# Editing an antibody Fv against a response regulator receiver domain-containing protein

Target sequence: MPDLLSALRGRRILVVEDEYMMADDLQYDLEKAGAKVVGPVPSVADALRLLATEDAIDGAILDVNLRGEKAYPVADVLRDRGIPFVLATGYEQWALPGAYKDVPRCEKPVDLRHLARTLFG

Starting Fv, with VH and VL each numbered sequentially: VH: QVQLVQSGAEVKKPGSSVKVSCKASGGDFELSNFHWVRQAPGQGLEWIGRIWPILDSINYNQKFKGRATITADKSTSTAYMELSSLRSEDTAVYYCARNDLTAYYFFHYWGQGTLVTVSS VL: QIQLTQSPSSLSASVGDRVTITCSASSSDGDVYWYQQKPGKAPKAWIYYGDELQSGVPSRFSGSGSGTDYTLTISSLQPEDFATYYCQQYYGGLATFGGGTKVEIK

The predicted pose of the binder on its target:
């Protein structure tokens, strides 16, 4: 059986998550799977600064809500650059703009096999 | 509070150049896109180009390639658009516009406009 | 590349009328945004991502659509809504505006 987690090995993954403990847990899990985490960063502004300076990002996971900000500006840049990404949402967050209704979603807490399949499978 | 204040109206002869300034206050200058849009009398809106100052990343409408030069000065939080080889059909109001961090490609804030009149 | 066809180019309506404006994009990959402009004034940000109202926009305005076909609807036209409305798409580093729809008093 192919190991879905092996698709993460060596990949550079941007993590945008404002909840400190969730960001730390996701970073730990991704690094344990062999990925390199870009960030994590807690805000739209910080994510855009990283995207301006980082040369190679293979995929991203974005929390839709970042302390009252929507992550859509980050998603706009990722889409323009052809970087695959998923939107991490809470159970109550179902209403996405039409532009993002077909973007893959992950429920929290993030399942790394689902993430790997969605980004790279 | 975000504001965009543009330089004053200009009257130019054909063949000359004009440089319009757009002084930004509020928000994060380097992370915003600054767009230039013109509107000839009685006509619709026409996008000229944009700059993203953190990278000096610039895109132009093909129509203006070779004539428009968009720049930004981070130290004064000012964006500029220079249009060369002016013709009478370049007579228009020139607007600068800026996004905020809610939507990267949406023109949230607009300057007051700068009338450029090209006449012989 | 991107072409936006906005219709109608103008319309006449009375206060209280329901108004629908359409915008058809040549590409489904970009987002659609809307602006309101009154004579002698700069455009105002109105609707983003096709259906999200900018702060301060009255709830009688709505946007809808996906892919290539988008609409702006005013459920009950008010005197302050007489203006020109522009759609805009941004894709591949380029922005394009529709030709505009002038909403006039009947």
């Amino acid at each position: 059986m192919p190991d879905l987690l092996s698709a993460l090995r060596g990949r550079r993954i941007l993590v945008v998550e404002d909840e400190y403990m969730m960001a730390d847990d996701l970073q730990y899990d991704l690094e344990k799977a062999g990925a390199k985490v870009v960030g994590p960063v807690p805000s739209v502004a910080d994510a855009l600064r990283l995207l301006a300076t980082e040369d190679a990002i293979d995929g991203a996971i974005l929390d839709v809500n970042l302390r009252g900000e929507k992550a859509y500006p980050v998603a706009d840049v990722l889409r323009d650059r052809g970087i695959p990404f998923v939107l991490a949402t809470g159970y109550e967050q179902w209403a996405l703009p039409g532009a993002y209704k077909d973007v893959p979603r992950c429920e929290k807490p993030v399942d790394l096999r689902h993430l790997a399949r969605t980004l790279f499978g | 509070q975000v504001q965009l204040v543009q330089s004053g109206a200009e009257v130019k002869k054909p063949g000359s150049s004009v440089k319009v300034s757009c002084k930004a206050s509020g928000g994060d200058f380097e992370l915003s896109n600054f767009h230039w849009v013109r509107q000839a009398p009685g006509q619709g809106l026409e996008w000229i180009g944009r700059i993203w100052p953190i990278l000096d990343s610039i895109n132009y409408n093909q129509k203006f390639k070779g004539r428009a030069t968009i720049t930004a000065d981070k130290s004064t939080s000012t964006a500029y658009m220079e249009l060369s080889s002016l013709r009478s059909e370049d007579t228009a109001v020139y607007y600068c516009a800026r996004n905020d961090l809610t939507a990267y490609y949406f023109f949230h804030y607009w300057g007051q406009g700068t009338l450029v009149t090209v006449s012989s | 590349q991107i072409q936006l066809t906005q219709s109608p180019s103008s319309l006449s309506a009375s206060v209280g009328d329901r108004v629908t404006i359409t915008c058809s994009a040549s590409s489904s990959d970009g987002d659609v945004y809307w602006y309101q402009q009154k004579p002698g004034k700069a455009p105002k940000a109105w609707i983003y991502y096709g259906d999200e109202l900018q702060s301060g926009v009255p709830s009688r305005f709505s946007g809808s659509g996906s892919g290539t076909d988008y609409t702006l609807t005013i459920s009950s036209l008010q005197p302050e809504d007489f203006a020109t409305y522009y759609c805009q798409q941004y894709y591949g580093g380029l922005a394009t505006f529709g030709g505009g729809t002038k909403v006039e008093i009947k």

All structures and outcomes here were computed, and none was measured in an assay.

## VH L101E + VH Y104K

VH Leu101 rested on target Ala45, while VH Tyr104 touched target Pro73, Asp76 and Val77. The mutant's predicted engagement fell sharply, so the starting design remained the incumbent. No reliable pose emerged. Burying two new charges may have been costly, though neither was tested alone.

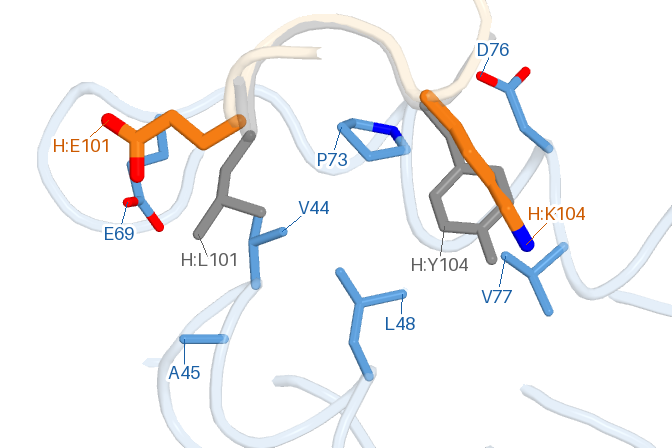
VH L101E + VH Y104K overlaid on the earlier pose, with old side chains gray, new ones orange and target residues, including Ala45 and Asp76, blue. Each close-up shows one of several predicted models, with close polar atoms joined by dashes; the discussion ignores those that don't recur across predictions.

## VH Y104L + VL Q54A

VH Tyr104 lay against target Pro73, Asp76 and Val77; VL Gln54 had no stable contact. The mutant was predicted to outperform the incumbent and replaced it. VH Leu104 lost Val77 but kept a backbone hydrogen bond to Asp76, and VL Tyr49 and Asp51 reached target Ala99 and Gly98, respectively. The smaller leucine may have let VL settle closer, although its effect was not isolated.

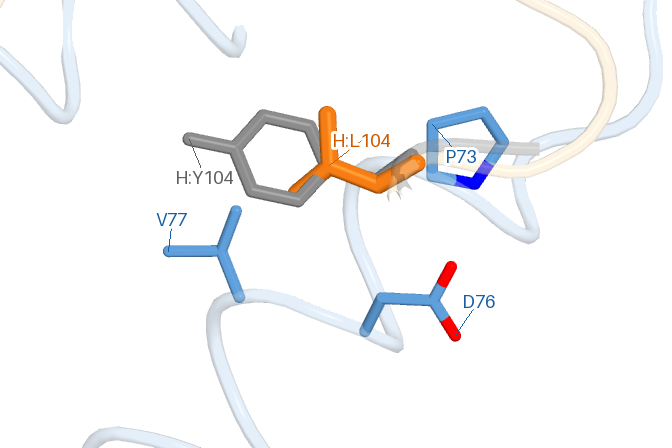
VH Y104L beside target Pro73, Asp76 and Val77.

## VH I54V + VL D51S

VH Ile54 touched target Arg49 and Ala52; VL Asp51 met target Pro97 and hydrogen-bonded to the Gly98 backbone. Under these edits, the modelled interface became weaker, and both were dropped. Valine kept only Ala52 and serine had no lasting contact, suggesting that the shorter side chains lacked reach.

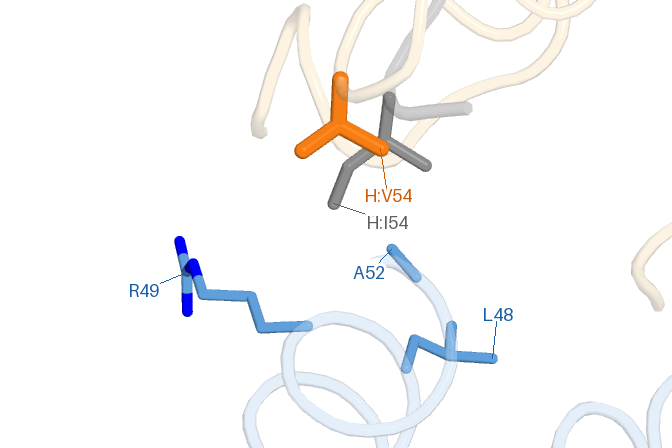
VH I54V beside target Leu48, Arg49 and Ala52.

## VL G50I

VL Gly50 had no consistent target contact. Following this edit, predicted binding improved, and the mutant became the incumbent. Isoleucine packed against target Gly98 and Ala99, while VL Tyr49 gained a backbone-to-backbone hydrogen bond with Ala99. The added nonpolar bulk probably filled unused space beside this target loop.

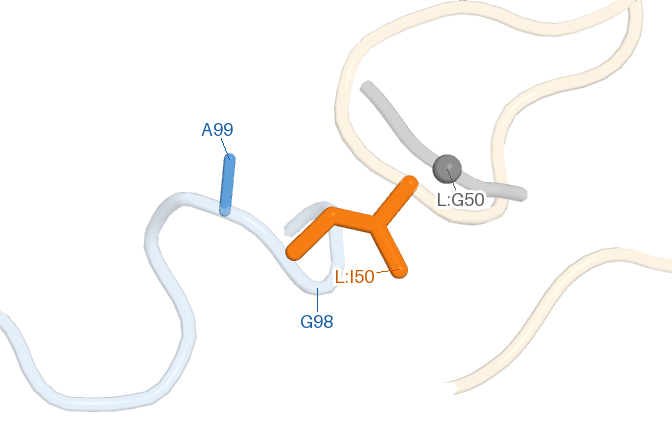
VL G50I beside target Gly98 and Ala99.

## VH L55F

VH Leu55 sat against target Ala52. The mutant's predicted affinity roughly matched that of the incumbent, which stayed. Phenylalanine also reached target Leu51, but contacts elsewhere were both gained and lost, perhaps cancelling out.

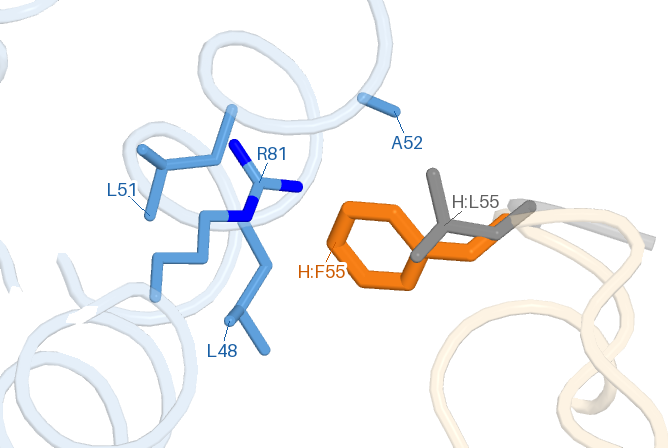
VH L55F beside target Leu51 and Ala52.

## VH L31F + VL Y90R

VH Leu31 touched target Ala45 and Arg49; VL Tyr90 hydrogen-bonded to target Asp80. Predicted engagement faded greatly, and the incumbent stood. Without a dependable pose, the cause was uncertain: phenylalanine may have crowded the helix, or flexible arginine may have replaced the tyrosine ring poorly.

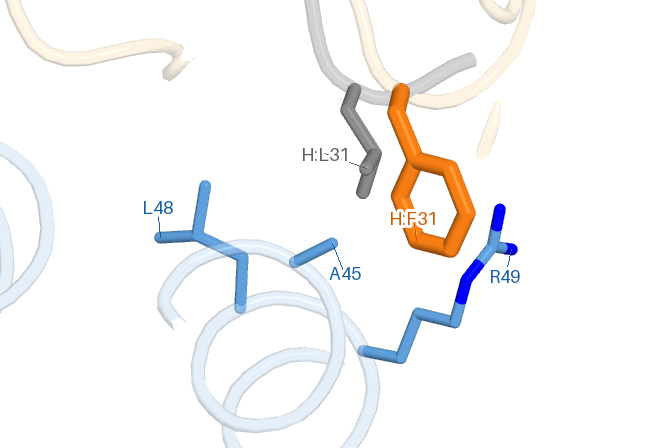
VH L31F overlaid on the earlier pose near target Ala45, Leu48 and Arg49.

## VH T102Q + VH L104I

VH Thr102 grazed target Tyr72 and Pro73; VH Leu104 packed against Pro73 and Asp76. The pair underperformed the incumbent in the prediction and was discarded. Glutamine only brushed Pro73, isoleucine lost it, and VL Tyr90 parted from target Asp80. Isoleucine's branching near the backbone may have fitted less well, though glutamine could share the blame.

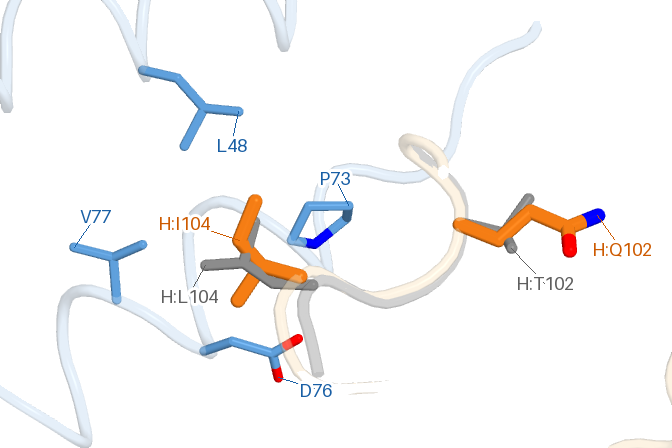
VH T102Q + VH L104I beside target Pro73 and Asp76.

## VH Y105N + VL D51V

VH Tyr105 lay against target Asp76 and Asp80, hydrogen-bonding to the latter; VL Asp51 bonded to target Gly98. The computed interface became much weaker, and neither edit was kept. Asparagine bonded to Asp76 instead of Asp80, valine made no stable contact, and VH Leu104 and VL Tyr49 lost their backbone bonds. A network of polar contacts seemed to have unravelled.

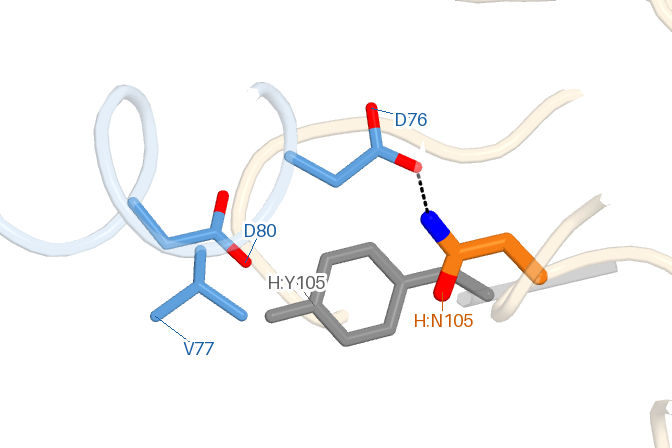
VH Y105N beside target Asp76, Val77 and Asp80.

## VH Y105H + VL G30Y

VH Tyr105 touched target Asp76 and Asp80, whereas VL Gly30 had no regular partner. Following these edits, the complex showed improved predicted binding, making this mutant the incumbent. Histidine preserved the Asp80 hydrogen bond, although VL Tyr90 lost its own, and the new tyrosine leaned on target Arg79. Adding packing while retaining a polar anchor plausibly helped, but neither edit could be credited alone.

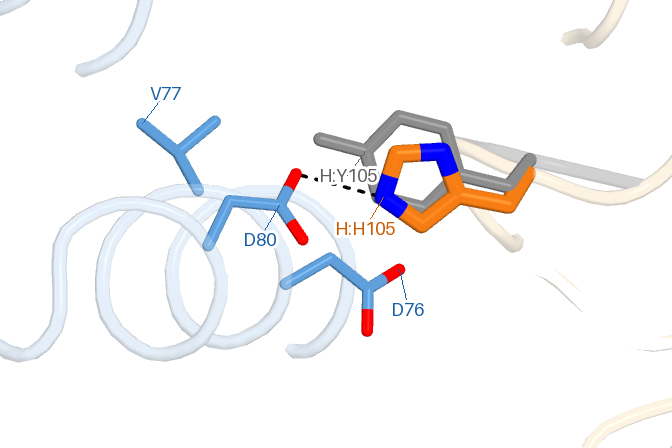
VH Y105H beside target Asp76, Val77 and Asp80.

## VL Y30G + VL Y49I

VL Tyr30 touched target Arg79. VL Tyr49 contacted target Tyr72, Asp76, Pro97, Ala99 and Tyr100, hydrogen-bonding to Asp76 and Ala99. Predicted engagement dropped steeply, so both tyrosines stayed. Glycine lost Arg79 and isoleucine retained only Pro97, probably too small to bridge helix and loop.

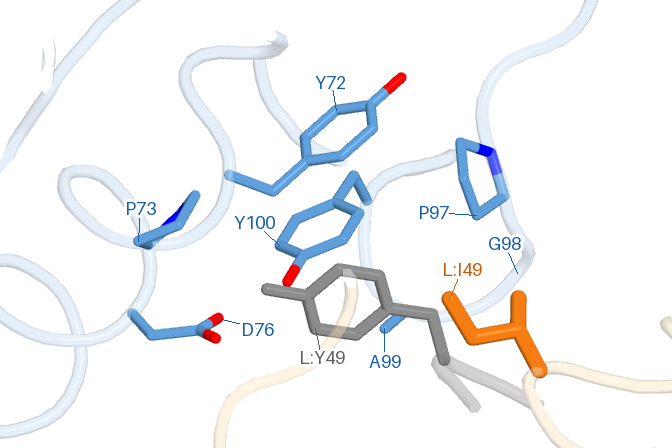
VL Y49I beside target Tyr72, Asp76, Pro97 and Tyr100.

## VH L31A + VH L101Y

VH Leu31 covered target Ala45 and Arg49, and VH Leu101 now touched target Val44. The mutant was predicted to fall far short of the incumbent and was set aside. Tyrosine reached Val44 and Ala45, but alanine held no contact. Lost helix packing or an awkwardly large ring could explain the decline.

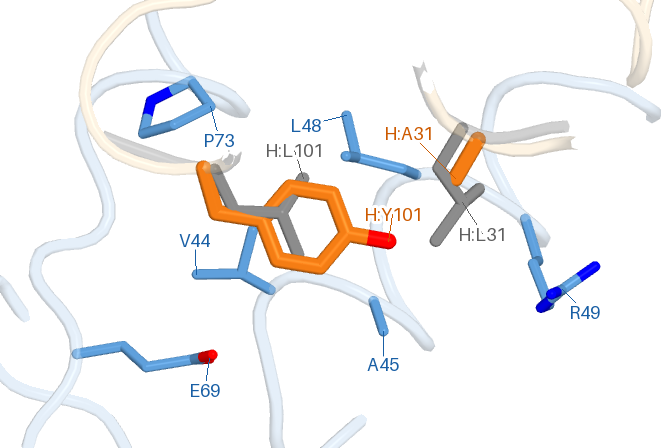
VH L31A + VH L101Y beside target Val44, Ala45 and Arg49.

## VH L101N

VH Leu101 rested against target Val44. Under this edit, the predicted interface weakened, and leucine was retained. Asparagine left Val44 and merely skimmed target Glu69, Lys70 and Pro73. Even a new salt bridge from VH Glu30 to target Arg49 did not compensate, suggesting that this site preferred a nonpolar side chain to a polar one of similar size.

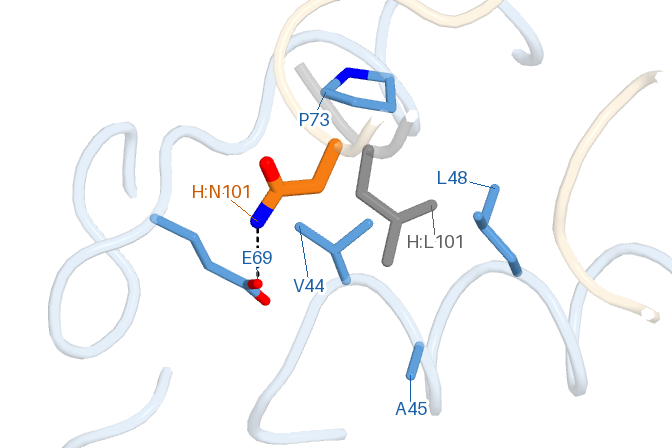
VH L101N beside target Val44, Glu69 and Pro73.

## VH A103Y + VL D51S

VH Ala103 lightly touched target Pro73 and Asp76; VL Asp51 bonded to target Gly98. Following these edits, modelled binding was severely impaired, and the incumbent remained. Neither new residue held a contact, the pose shifted, and VH Leu104 lost its bond to Asp76. Tyrosine's bulk may have displaced the binder while serine released the loop.

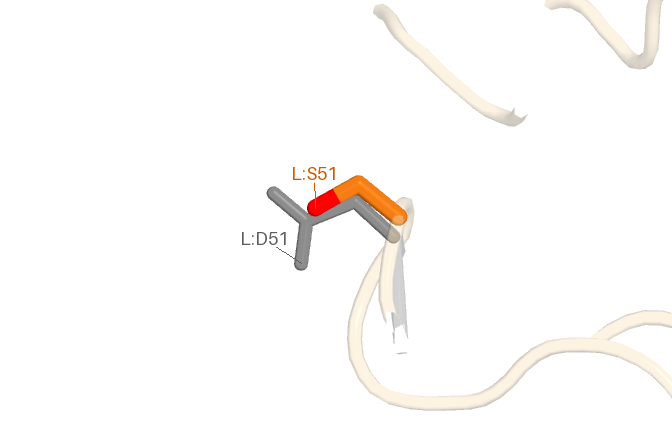
VL D51S with the old binder overlaid on the new pose and no target residue near enough to draw.

## VH W52V + VH L104Y

VH Trp52 and VH Leu104 both touched target Val77, the leucine also contacting Asp76. Expected affinity decreased greatly relative to the incumbent, and the pair was rejected. No trustworthy pose was found. Since the starting design had accommodated VH Tyr104, losing tryptophan was a plausible cause, although tyrosine might no longer have suited the altered interface.

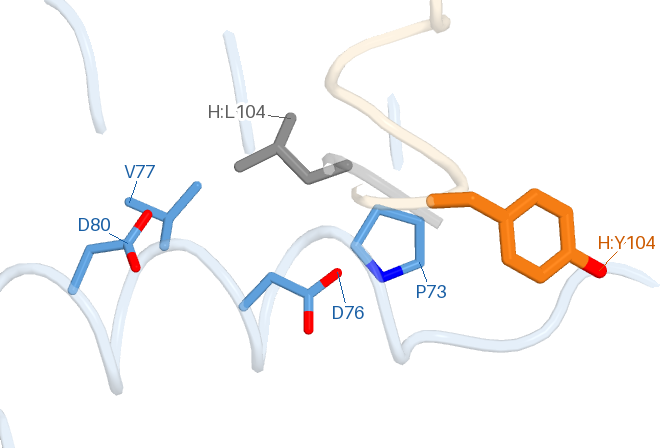
VH L104Y overlaid on the earlier pose near target Pro73, Asp76 and Val77.

## VL Y49W

VL Tyr49 spanned the target's Tyr72 and Asp76 helix and its Pro97 to Tyr100 loop. The mutant's computed engagement fell far below the incumbent's, so tyrosine stayed. Tryptophan kept Tyr72, Pro97 and Tyr100 but lost the hydrogen bonds to target Asp76 and Ala99; VH Leu104 also lost its Asp76 bond. Aromatic character was apparently insufficient without tyrosine's shape and hydroxyl.

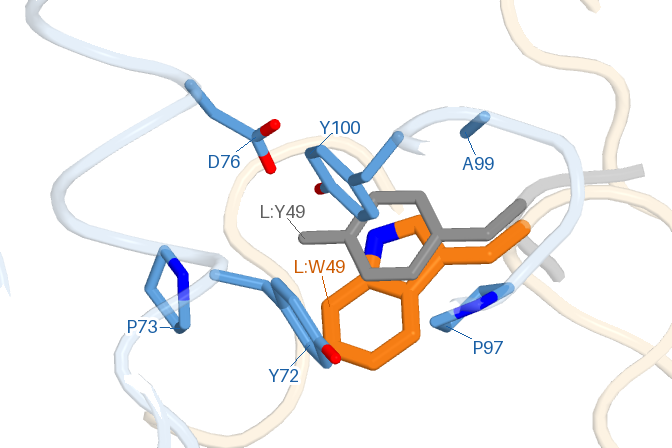
VL Y49W beside target Tyr72, Asp76, Pro97 and Tyr100.

## The resulting design and what the target wants

The best design carried VH Y104L + VH Y105H + VL G30Y + VL G50I + VL Q54A, with predicted binding far better than at the start.

Final sequence: VH: QVQLVQSGAEVKKPGSSVKVSCKASGGDFELSNFHWVRQAPGQGLEWIGRIWPILDSINYNQKFKGRATITADKSTSTAYMELSSLRSEDTAVYYCARNDLTALHFFHYWGQGTLVTVSS VL: QIQLTQSPSSLSASVGDRVTITCSASSSDYDVYWYQQKPGKAPKAWIYYIDELASGVPSRFSGSGSGTDYTLTISSLQPEDFATYYCQQYYGGLATFGGGTKVEIK

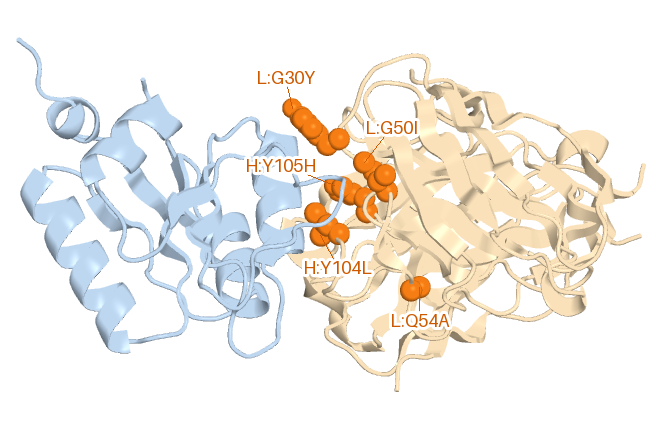
The final complex, with the target pale blue, the binder pale orange and side chains differing from the start as orange spheres.

The predictions favored tyrosine at VL 49, linking target Asp76 to the Pro97 to Tyr100 loop, with nonpolar VL Ile50 against that loop and VH Leu101 on target Val44. Single edits supported all three choices.

Paired edits pointed less directly to VL Asp51 bonding to the target Gly98 backbone, VH Leu104 on target Asp76 and Val77, a hydrogen-bonding ring at VH 105 reaching target Asp80, and aromatic VL Tyr30 on target Arg79. They also favored keeping the hydrophobic bulk of VH Leu31, Trp52 and Ile54 against the target's helices.

The predictions argued against tryptophan at VL 49 and asparagine at VH 101 and, more tentatively, against charges at VH 101 and 104, extra bulk at VH 31 or 103, and side chains too short to reach their partners.